# Designing a minibinder against BRI1-like protein 2

The target is serine/threonine-protein kinase BRI1-like protein 2 from Triticinae.

Target sequence: MAGIDLSGNSLSQEIPGGLTTLLGLRYLNLSGNHLSGCIPEDIGNLVLLESLDLSQNQLSGEIPPSFAALKAMSALNLSTNDLSGRIPTGSQLQTLVDPSIYSNNPGLCGFPLKDCVNSSDTDAK

Starting binder sequence: MKKTITYPVKLIDSDKDNKKIEVYEDGKKIDYKDKKFKKEKKLAELSKILRILIELAKEDLSPGDELTVKIKYD

Folding the sequences together gives this model.
């Protein structure tokens, strides 16, 4: 078993935590639905994942820090959601330099997008 | 060899009984809850995936609706 594609199905629930138990998964495409809630925090369990497309949904919250565990990832698309906060850092993730991966998530910051605002450095002249 | 198999999932009736879901492969209804699926590693994995996806989808389906599940094999 290598991949699951549920794209374009008008699904509106949350991503089920059970999906992160499918440890052999290399491809996951849930794009083009109305999925809500957060990306499961244990997504990093899918250490074989090469391609993840969650674009064009209504996902919210932060991108889980466990994304740093996804060492095989070569294709990622989280664009067009309501994700927020700092994009996780990791040696493999930072090779994915295309900012369009994260586009249309107005709350996201950090490489490859604009840096997150630091609170104290800009007040003085 | 890469192979993508499409599994139509149909909601048959939600008003008479618990929601009744039918799953098809190549036009034939499959019994994804059958204990035979748990005895073979490949089929047990398919059964697990279908149960997860059906739980996700059943709140979004009405009787007569169909969800398309595509599974890619290497």
């Amino acid at each position: 078993m290598a991949g699951i594609d549920l794209s374009g199905n008008s699904l509106s629930q949350e991503i089920p935590g059970g999906l992160t138990t499918l440890l052999g998964l290399r491809y996951l495409n849930l794009s083009g639905n109305h999925l809500s809630g957060c990306i499961p925090e244990d997504i990093g369990n899918l250490v074989l994942l090469e391609s993840l497309d969650l674009s064009q949904n209504q996902l919210s919250g932060e991108i889980p820090p466990s994304f740093a565990a996804l060492k095989a990832m070569s294709a990622l698309n989280l664009s067009t959601n309501d994700l927020s906060g700092r994009i996780p850092t990791g040696s493999q993730l930072q090779t994915l330099v295309d900012p369009s991966i994260y586009s249309n998530n107005p709350g996201l910051c950090g490489f490859p997008l604009k840096d997150c605002v630091n609170s104290s450095d800009t007040d003085a002249k | 060899m890469k192979k993508t198999i499409t599994y139509p999932v149909k909601l048959i009736d939600s008003d008479k009984d618990n929601k009744k879901i039918e799953v098809y492969e190549d036009g034939k209804k499959i019994d994804y809850k059958d204990k035979k699926f748990k005895k073979e590693k490949k089929l047990a994995e398919l059964s697990k995936i279908l149960r997860i996806l059906i739980e996700l989808a059943k709140e979004d389906l009405s009787p007569g609706d169909e969800l398309t599940v595509k599974i890619k094999y290497d």

None of these binders has been made or assayed; their structures and binding outcomes are all predictions.

## 1. L46M+I71F

Problem: In the starting binder, Leu46 in helix 2 only grazes the target's Met1, while Ile71 in strand 3 rests against it. What does L46M+I71F do?

Solution: The variant is predicted to bind far worse, so the starting design remains the running best. No reliable bound arrangement emerges. A phenylalanine ring may crowd the interface, but either mutation could be responsible.

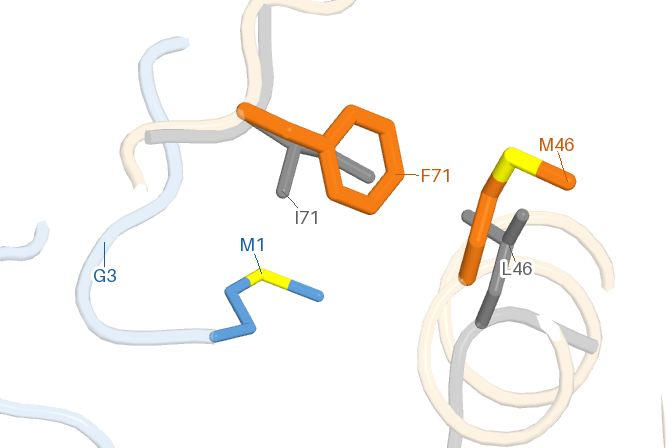
L46M+I71F beside target Met1 and Gly3, with old side chains in gray, new ones in orange and target residues in blue. Only one of the repeated predictions is pictured each time, with dashes for its possible hydrogen bonds; the text follows the consensus of the predictions, so the two can differ.

## 2. Y73L

Problem: Binder Tyr73, in strand 3, also lies against target Met1. How does Y73L fare?

Solution: It is predicted to bind worse and is dropped. Leu73 merely brushes target Met1 and Ala2, suggesting that the larger aromatic ring covers this spot more fully.

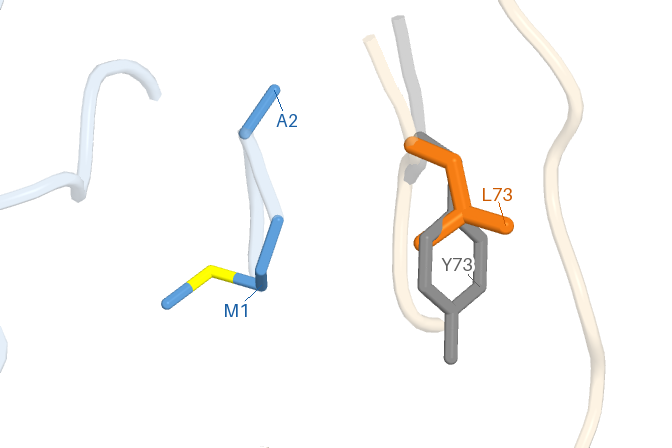
Y73L next to target Met1 and Ala2.

## 3. E59Y

Problem: Glu59, in the binder's helix 2, leans on target Gln13. What follows from E59Y?

Solution: Predicted binding is about the same, and the running best stands. Tyr59 also leans on Gln13, so the ring apparently adds little.

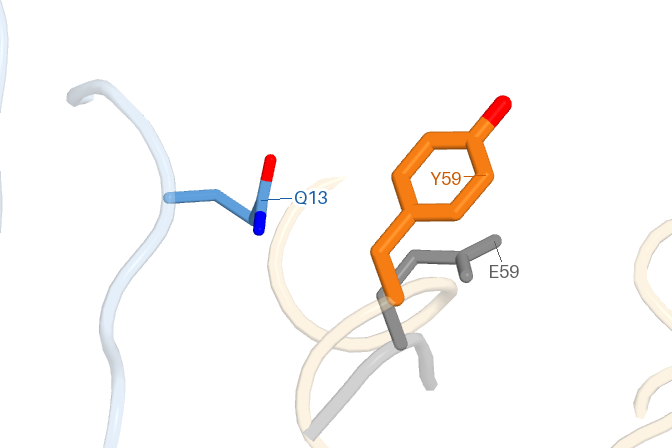
E59Y alongside target Gln13.

## 4. E45Q+E59H

Problem: Along helix 2, Glu45 touches target Met1 and Glu59 touches target Gln13. What happens when E45Q+E59H replaces both acids?

Solution: This variant is predicted to bind about as well and is not adopted. Both new side chains keep the old contacts, which probably do not depend on negative charge. Binder Lys2 also comes near the similarly charged target Arg26.

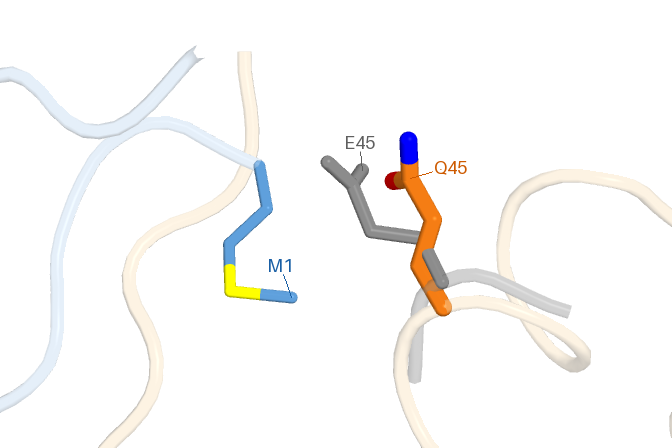
E45Q beside target Met1.

## 5. D60M+K72H

Problem: Asp60 in helix 2 touches target Leu11 and hydrogen-bonds to Ser12 and Gln13. Lys72 in strand 3 pairs its backbone with target Ala2 and Gly3 and touches Tyr27. How does D60M+K72H compare?

Solution: The pair is predicted to bind worse and is discarded. Met60 reaches target Leu11 and Pro16 but hydrogen-bonds only through its backbone, and His72 loses the bond to Ala2. The binder shifts, giving up helix contacts with target Met1, Pro16 and Leu22. Lost polar anchoring may be the cause, though the two mutations cannot be separated.

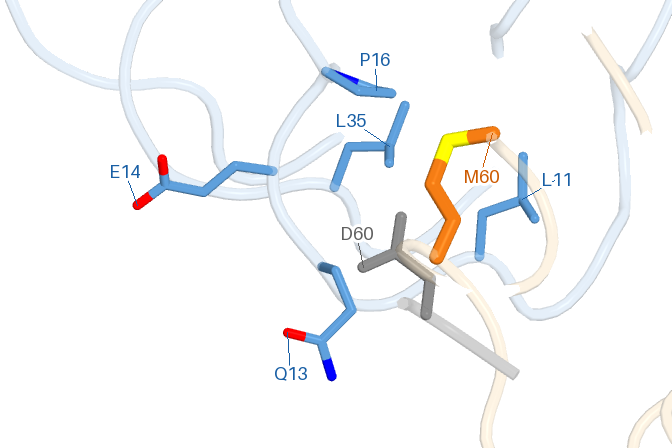
D60M near target Leu11, Gln13 and Pro16, with the old binder overlaid on the new pose.

## 6. K70L

Problem: Lys70 in strand 3 lies against target Asp5, and their backbones are hydrogen-bonded. What is the effect of K70L?

Solution: With leucine, the design is predicted to bind worse, so Lys70 stays. The backbone bond survives, but the packing against Asp5 goes, as does the bond from binder Thr68 to target Asn9. A long, positive side chain plausibly suits the acidic neighbour better.

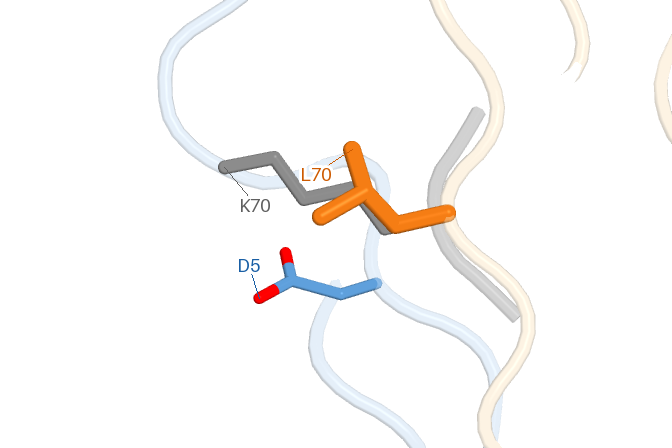
K70L opposite target Asp5.

## 7. K72I

Problem: Binder Lys72 bonds to the backbone of target Ala2 and Gly3 and rests on Gly3 and Tyr27. What does K72I bring?

Solution: The variant is predicted to bind better and becomes the running best. Ile72 keeps the same contacts, while binder Lys2 now meets target Tyr27. Beta-branched residues favor strands, so isoleucine may steady the backbone that pairs with the target.

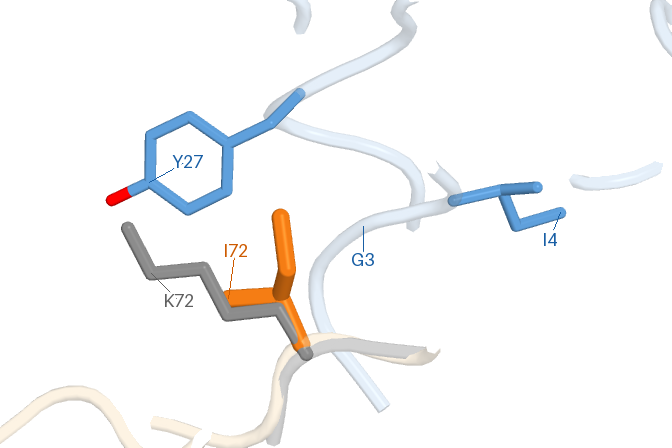
K72I among target Gly3, Ile4 and Tyr27.

## 8. D60S+V69A

Problem: In the running best, Asp60 touches target Leu11 and hydrogen-bonds to the backbones and side chains of Ser12 and Gln13. Val69 in strand 3 contacts target Leu6. How does D60S+V69A fare?

Solution: Predicted to bind far better, it takes over as the running best. Ser60 retains Leu11 and the bond to Ser12's backbone, and Ala69 still meets Leu6. Binder Ile71 gains contact with target Ile4, although binder Glu59 and Lys70 ease off target Gln13 and Asp5. Smaller side chains may let the binder seat more comfortably, but neither mutation can be credited alone.

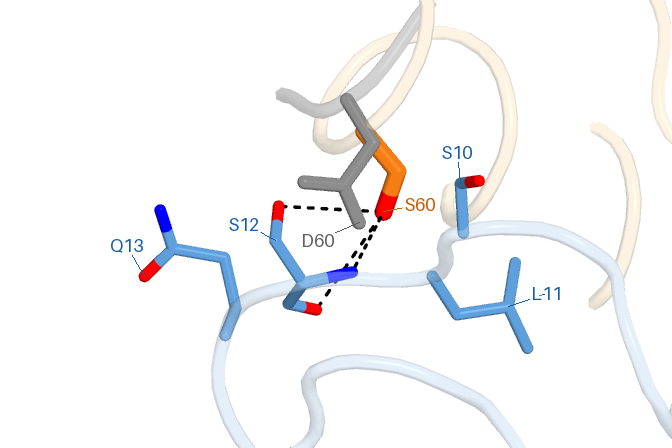
D60S beside target Ser10, Leu11, Ser12 and Gln13.

## 9. I52L+A69R

Problem: Ile52 in helix 2 sits against target Gly18, Leu19 and Leu22, and binder Ala69 against target Leu6. What does I52L+A69R do?

Solution: It is predicted to bind far worse and is rejected. The binder can no longer be placed on the target with confidence. A long, charged arginine beside nonpolar Leu6 is a likely cause, though the reshaped side chain at binder position 52 may contribute.

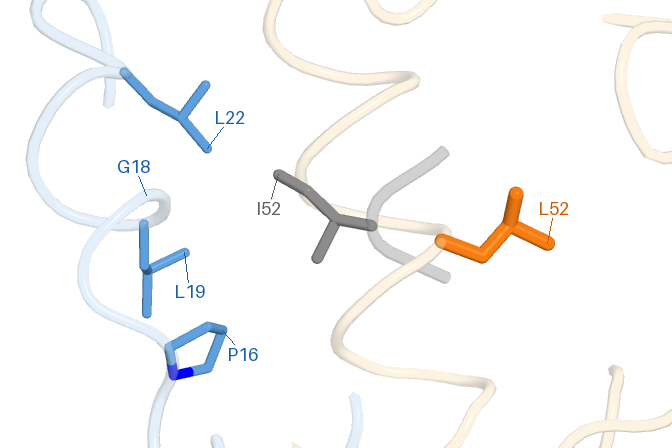
I52L facing target Pro16, Gly18, Leu19 and Leu22.

## 10. T68L+I72N

Problem: In strand 3, the backbone of Thr68 bonds to target Asn9, and that of Ile72 to target Ala2 and Gly3. How does T68L+I72N compare?

Solution: The running best holds, as this variant is predicted to bind worse. Those bonds persist, but binder Ala69 and Ile71 lose touch with target Leu6 and Ile4. Removing two beta-branched residues may loosen the strand.

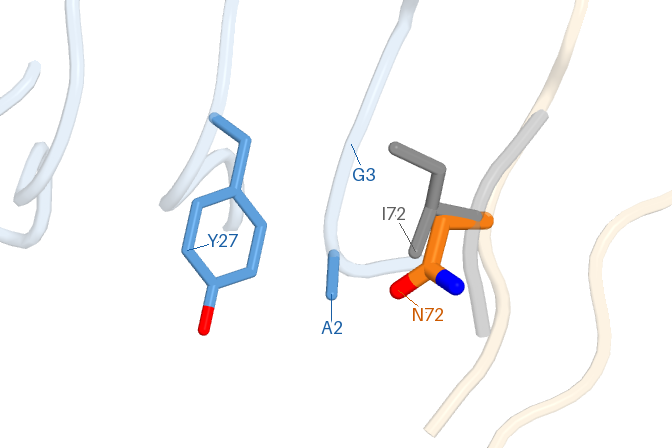
I72N near target Ala2, Gly3 and Tyr27.

## 11. K48E+E59R

Problem: In helix 2, Lys48 rests on target Leu22, while Glu59 now only skims target Ser12 and Gln13. What comes of reversing both charges with K48E+E59R?

Solution: The result is predicted to bind better and is the new running best. Glu48 still rests on Leu22. Arg59 lies along Gln13 and hydrogen-bonds to the backbone of target Ser12 and Glu14, while its own backbone also bonds to Ser12. These bonds could explain the gain, although E59R is never tried alone.

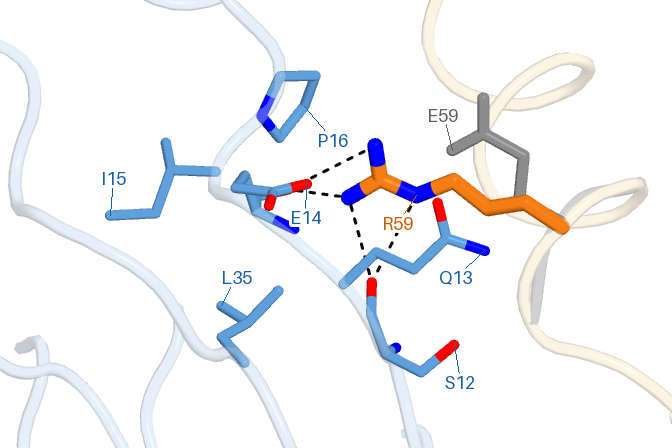
E59R by the target loop from Ser12 to Pro16.

## 12. Y7V+Y73L

Problem: Tyr7, in the binder's strand 1, makes no lasting target contact, and binder Tyr73 lies on target Met1. What happens with Y7V+Y73L?

Solution: This design is predicted to bind far worse, so both tyrosines stay. Val7 remains off the interface and Leu73 touches Met1, but binder Glu45 stops packing there. Y73L was already unfavorable alone, and Y7V may add a cost within the binder's fold.

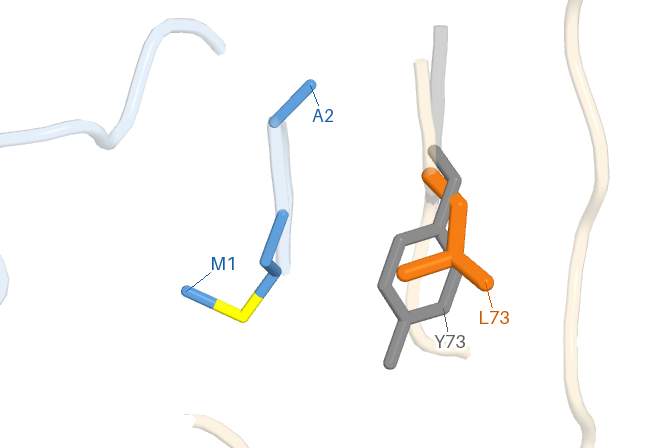
Y73L with target Met1 and Ala2.

## 13. K35E+E48K

Problem: Lys35 in helix 1 has no regular partner on the target, while binder Glu48 touches target Leu22. How does K35E+E48K fare?

Solution: There is little change in predicted binding, and the running best is retained. The restored Lys48 touches Leu22 and hydrogen-bonds to target Thr21. Binder position 48 seems to accept either charge, unless the two mutations offset each other.

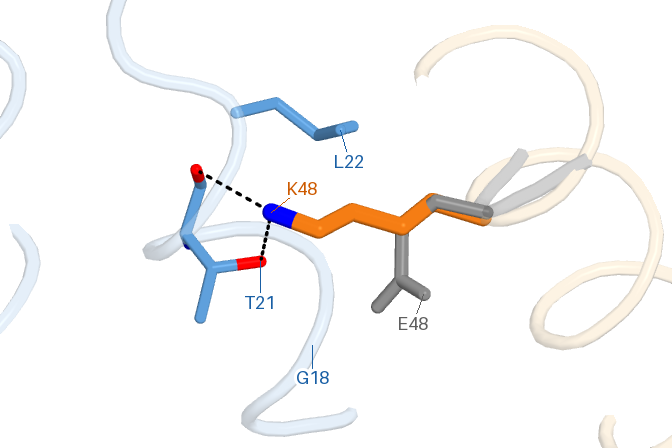
E48K near target Gly18, Thr21 and Leu22.

## 14. K58L

Problem: Lys58 belongs to helix 2 but does not consistently reach the target. What does K58L do?

Solution: The variant is predicted to bind worse and is set aside. Leu58 makes no lasting contact either, and binder Ile49 actually gains one with target Ile4. The contacts do not explain this loss.

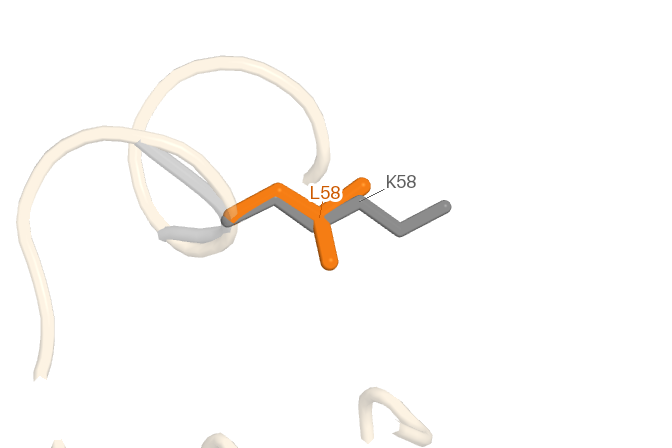
K58L, with no target residue near enough to show.

## 15. L53V+R59A

Problem: In helix 2, Leu53 contacts target Leu6, and Arg59 lies along target Gln13 while bonding to Ser12 and Glu14. What follows from L53V+R59A?

Solution: With both side chains shortened, the design is predicted to bind worse and is not kept. Val53 still meets Leu6 and Ala59 meets Gln13, but the arginine's hydrogen bonds vanish. Binder Ser60 also loses a bond to target Ser12, and binder Glu45 lets go of target Met1. A looser hold on the loop probably matters, though L53V may share the blame.

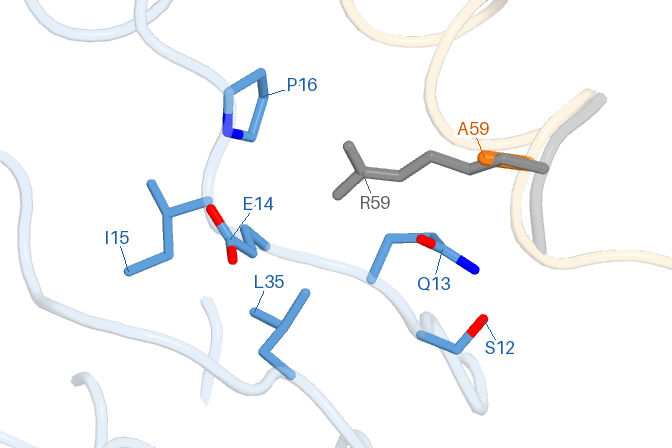
R59A beside target Ser12, Gln13 and Glu14.

## 16. K36E

Problem: Lys36, in the binder's helix 1, has no persistent contact with the target. What is the effect of K36E?

Solution: It is predicted to bind far worse, so Lys36 remains. Glu36 also stays off the interface, while binder Ala69 loses target Leu6 and binder Ile49 gains target Ile4. These shifts hardly account for so large a drop; the charge reversal may disturb the binder's own structure.

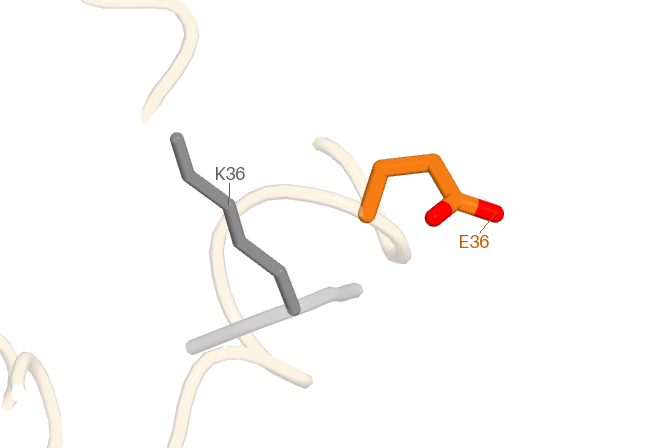
K36E, with no target residue close enough to draw.

## 17. R59K+L67A

Problem: Binder Arg59 bonds to target Ser12 and Glu14, and Leu67 in strand 3 rests on target Asn9. How does R59K+L67A compare?

Solution: The variant is predicted to bind worse, leaving the running best in place. Lys59 touches target Gln13 without the hydrogen bonds, Ala67 still meets Asn9, and binder Ala69 loses target Leu6. Positive charge alone seems unable to replace arginine's forked hydrogen-bond donor, although L67A may also cost something.

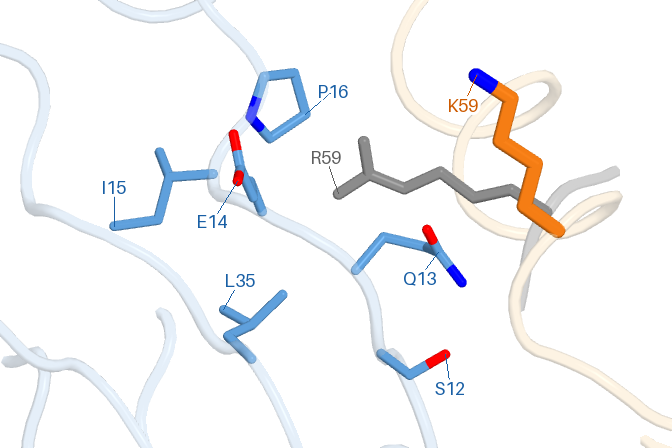
R59K next to target Ser12, Gln13 and Glu14.

## The best design and what the target wants

The best design overall is variant 11, which carries K48E+E59R+D60S+V69A+K72I. It is predicted to bind far better than the starting design, and its interface is modelled with confidence.

Final binder sequence: MKKTITYPVKLIDSDKDNKKIEVYEDGKKIDYKDKKFKKEKKLAELSEILRILIELAKRSLSPGDELTAKIIYD

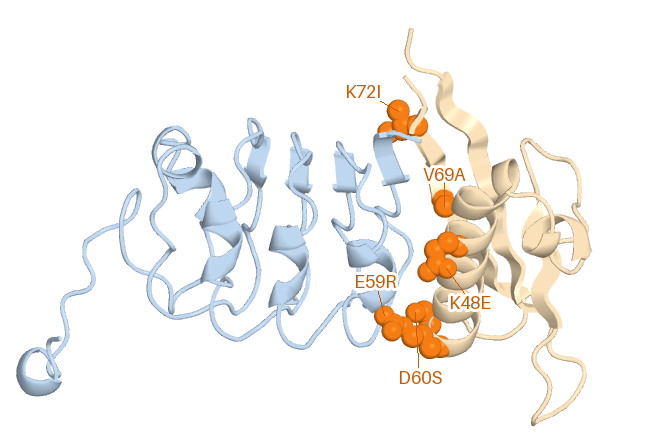
The final complex, with the target in pale blue, the binder in pale orange and the mutated side chains as orange spheres.

The predictions favor a binder that grips this target with both a strand and a helix. In strand 3, positions 68, 70 and 72 make backbone hydrogen bonds to target Asn9, Asp5, Gly3 and Ala2. Strand-forming isoleucine is preferred at binder position 72, lysine at 70 beside target Asp5, and tyrosine at 73 against target Met1. Binder Ile71 covers target Met1 and Ile4, and binder Asp74 forms a salt bridge with target Arg26.

In helix 2, nonpolar Ile49, Ile52, Leu53 and Leu56 cover the target's hydrophobic surface around Leu6, Leu11, Pro16, Leu19 and Leu22. The predictions favor arginine at binder position 59, bonding to the target loop's backbone, and a small serine at 60 together with alanine at 69, though each arrived in a double mutation. Binder positions 45 and 48 appear more tolerant.

The predictions argue against variants with bulkier residues at binder positions 60, 69 or 71, or fewer beta-branched residues in strand 3, again on the evidence of paired mutations. They also favor keeping binder Lys36, Lys58 and possibly Tyr7, since a residue away from the interface is not necessarily free to change.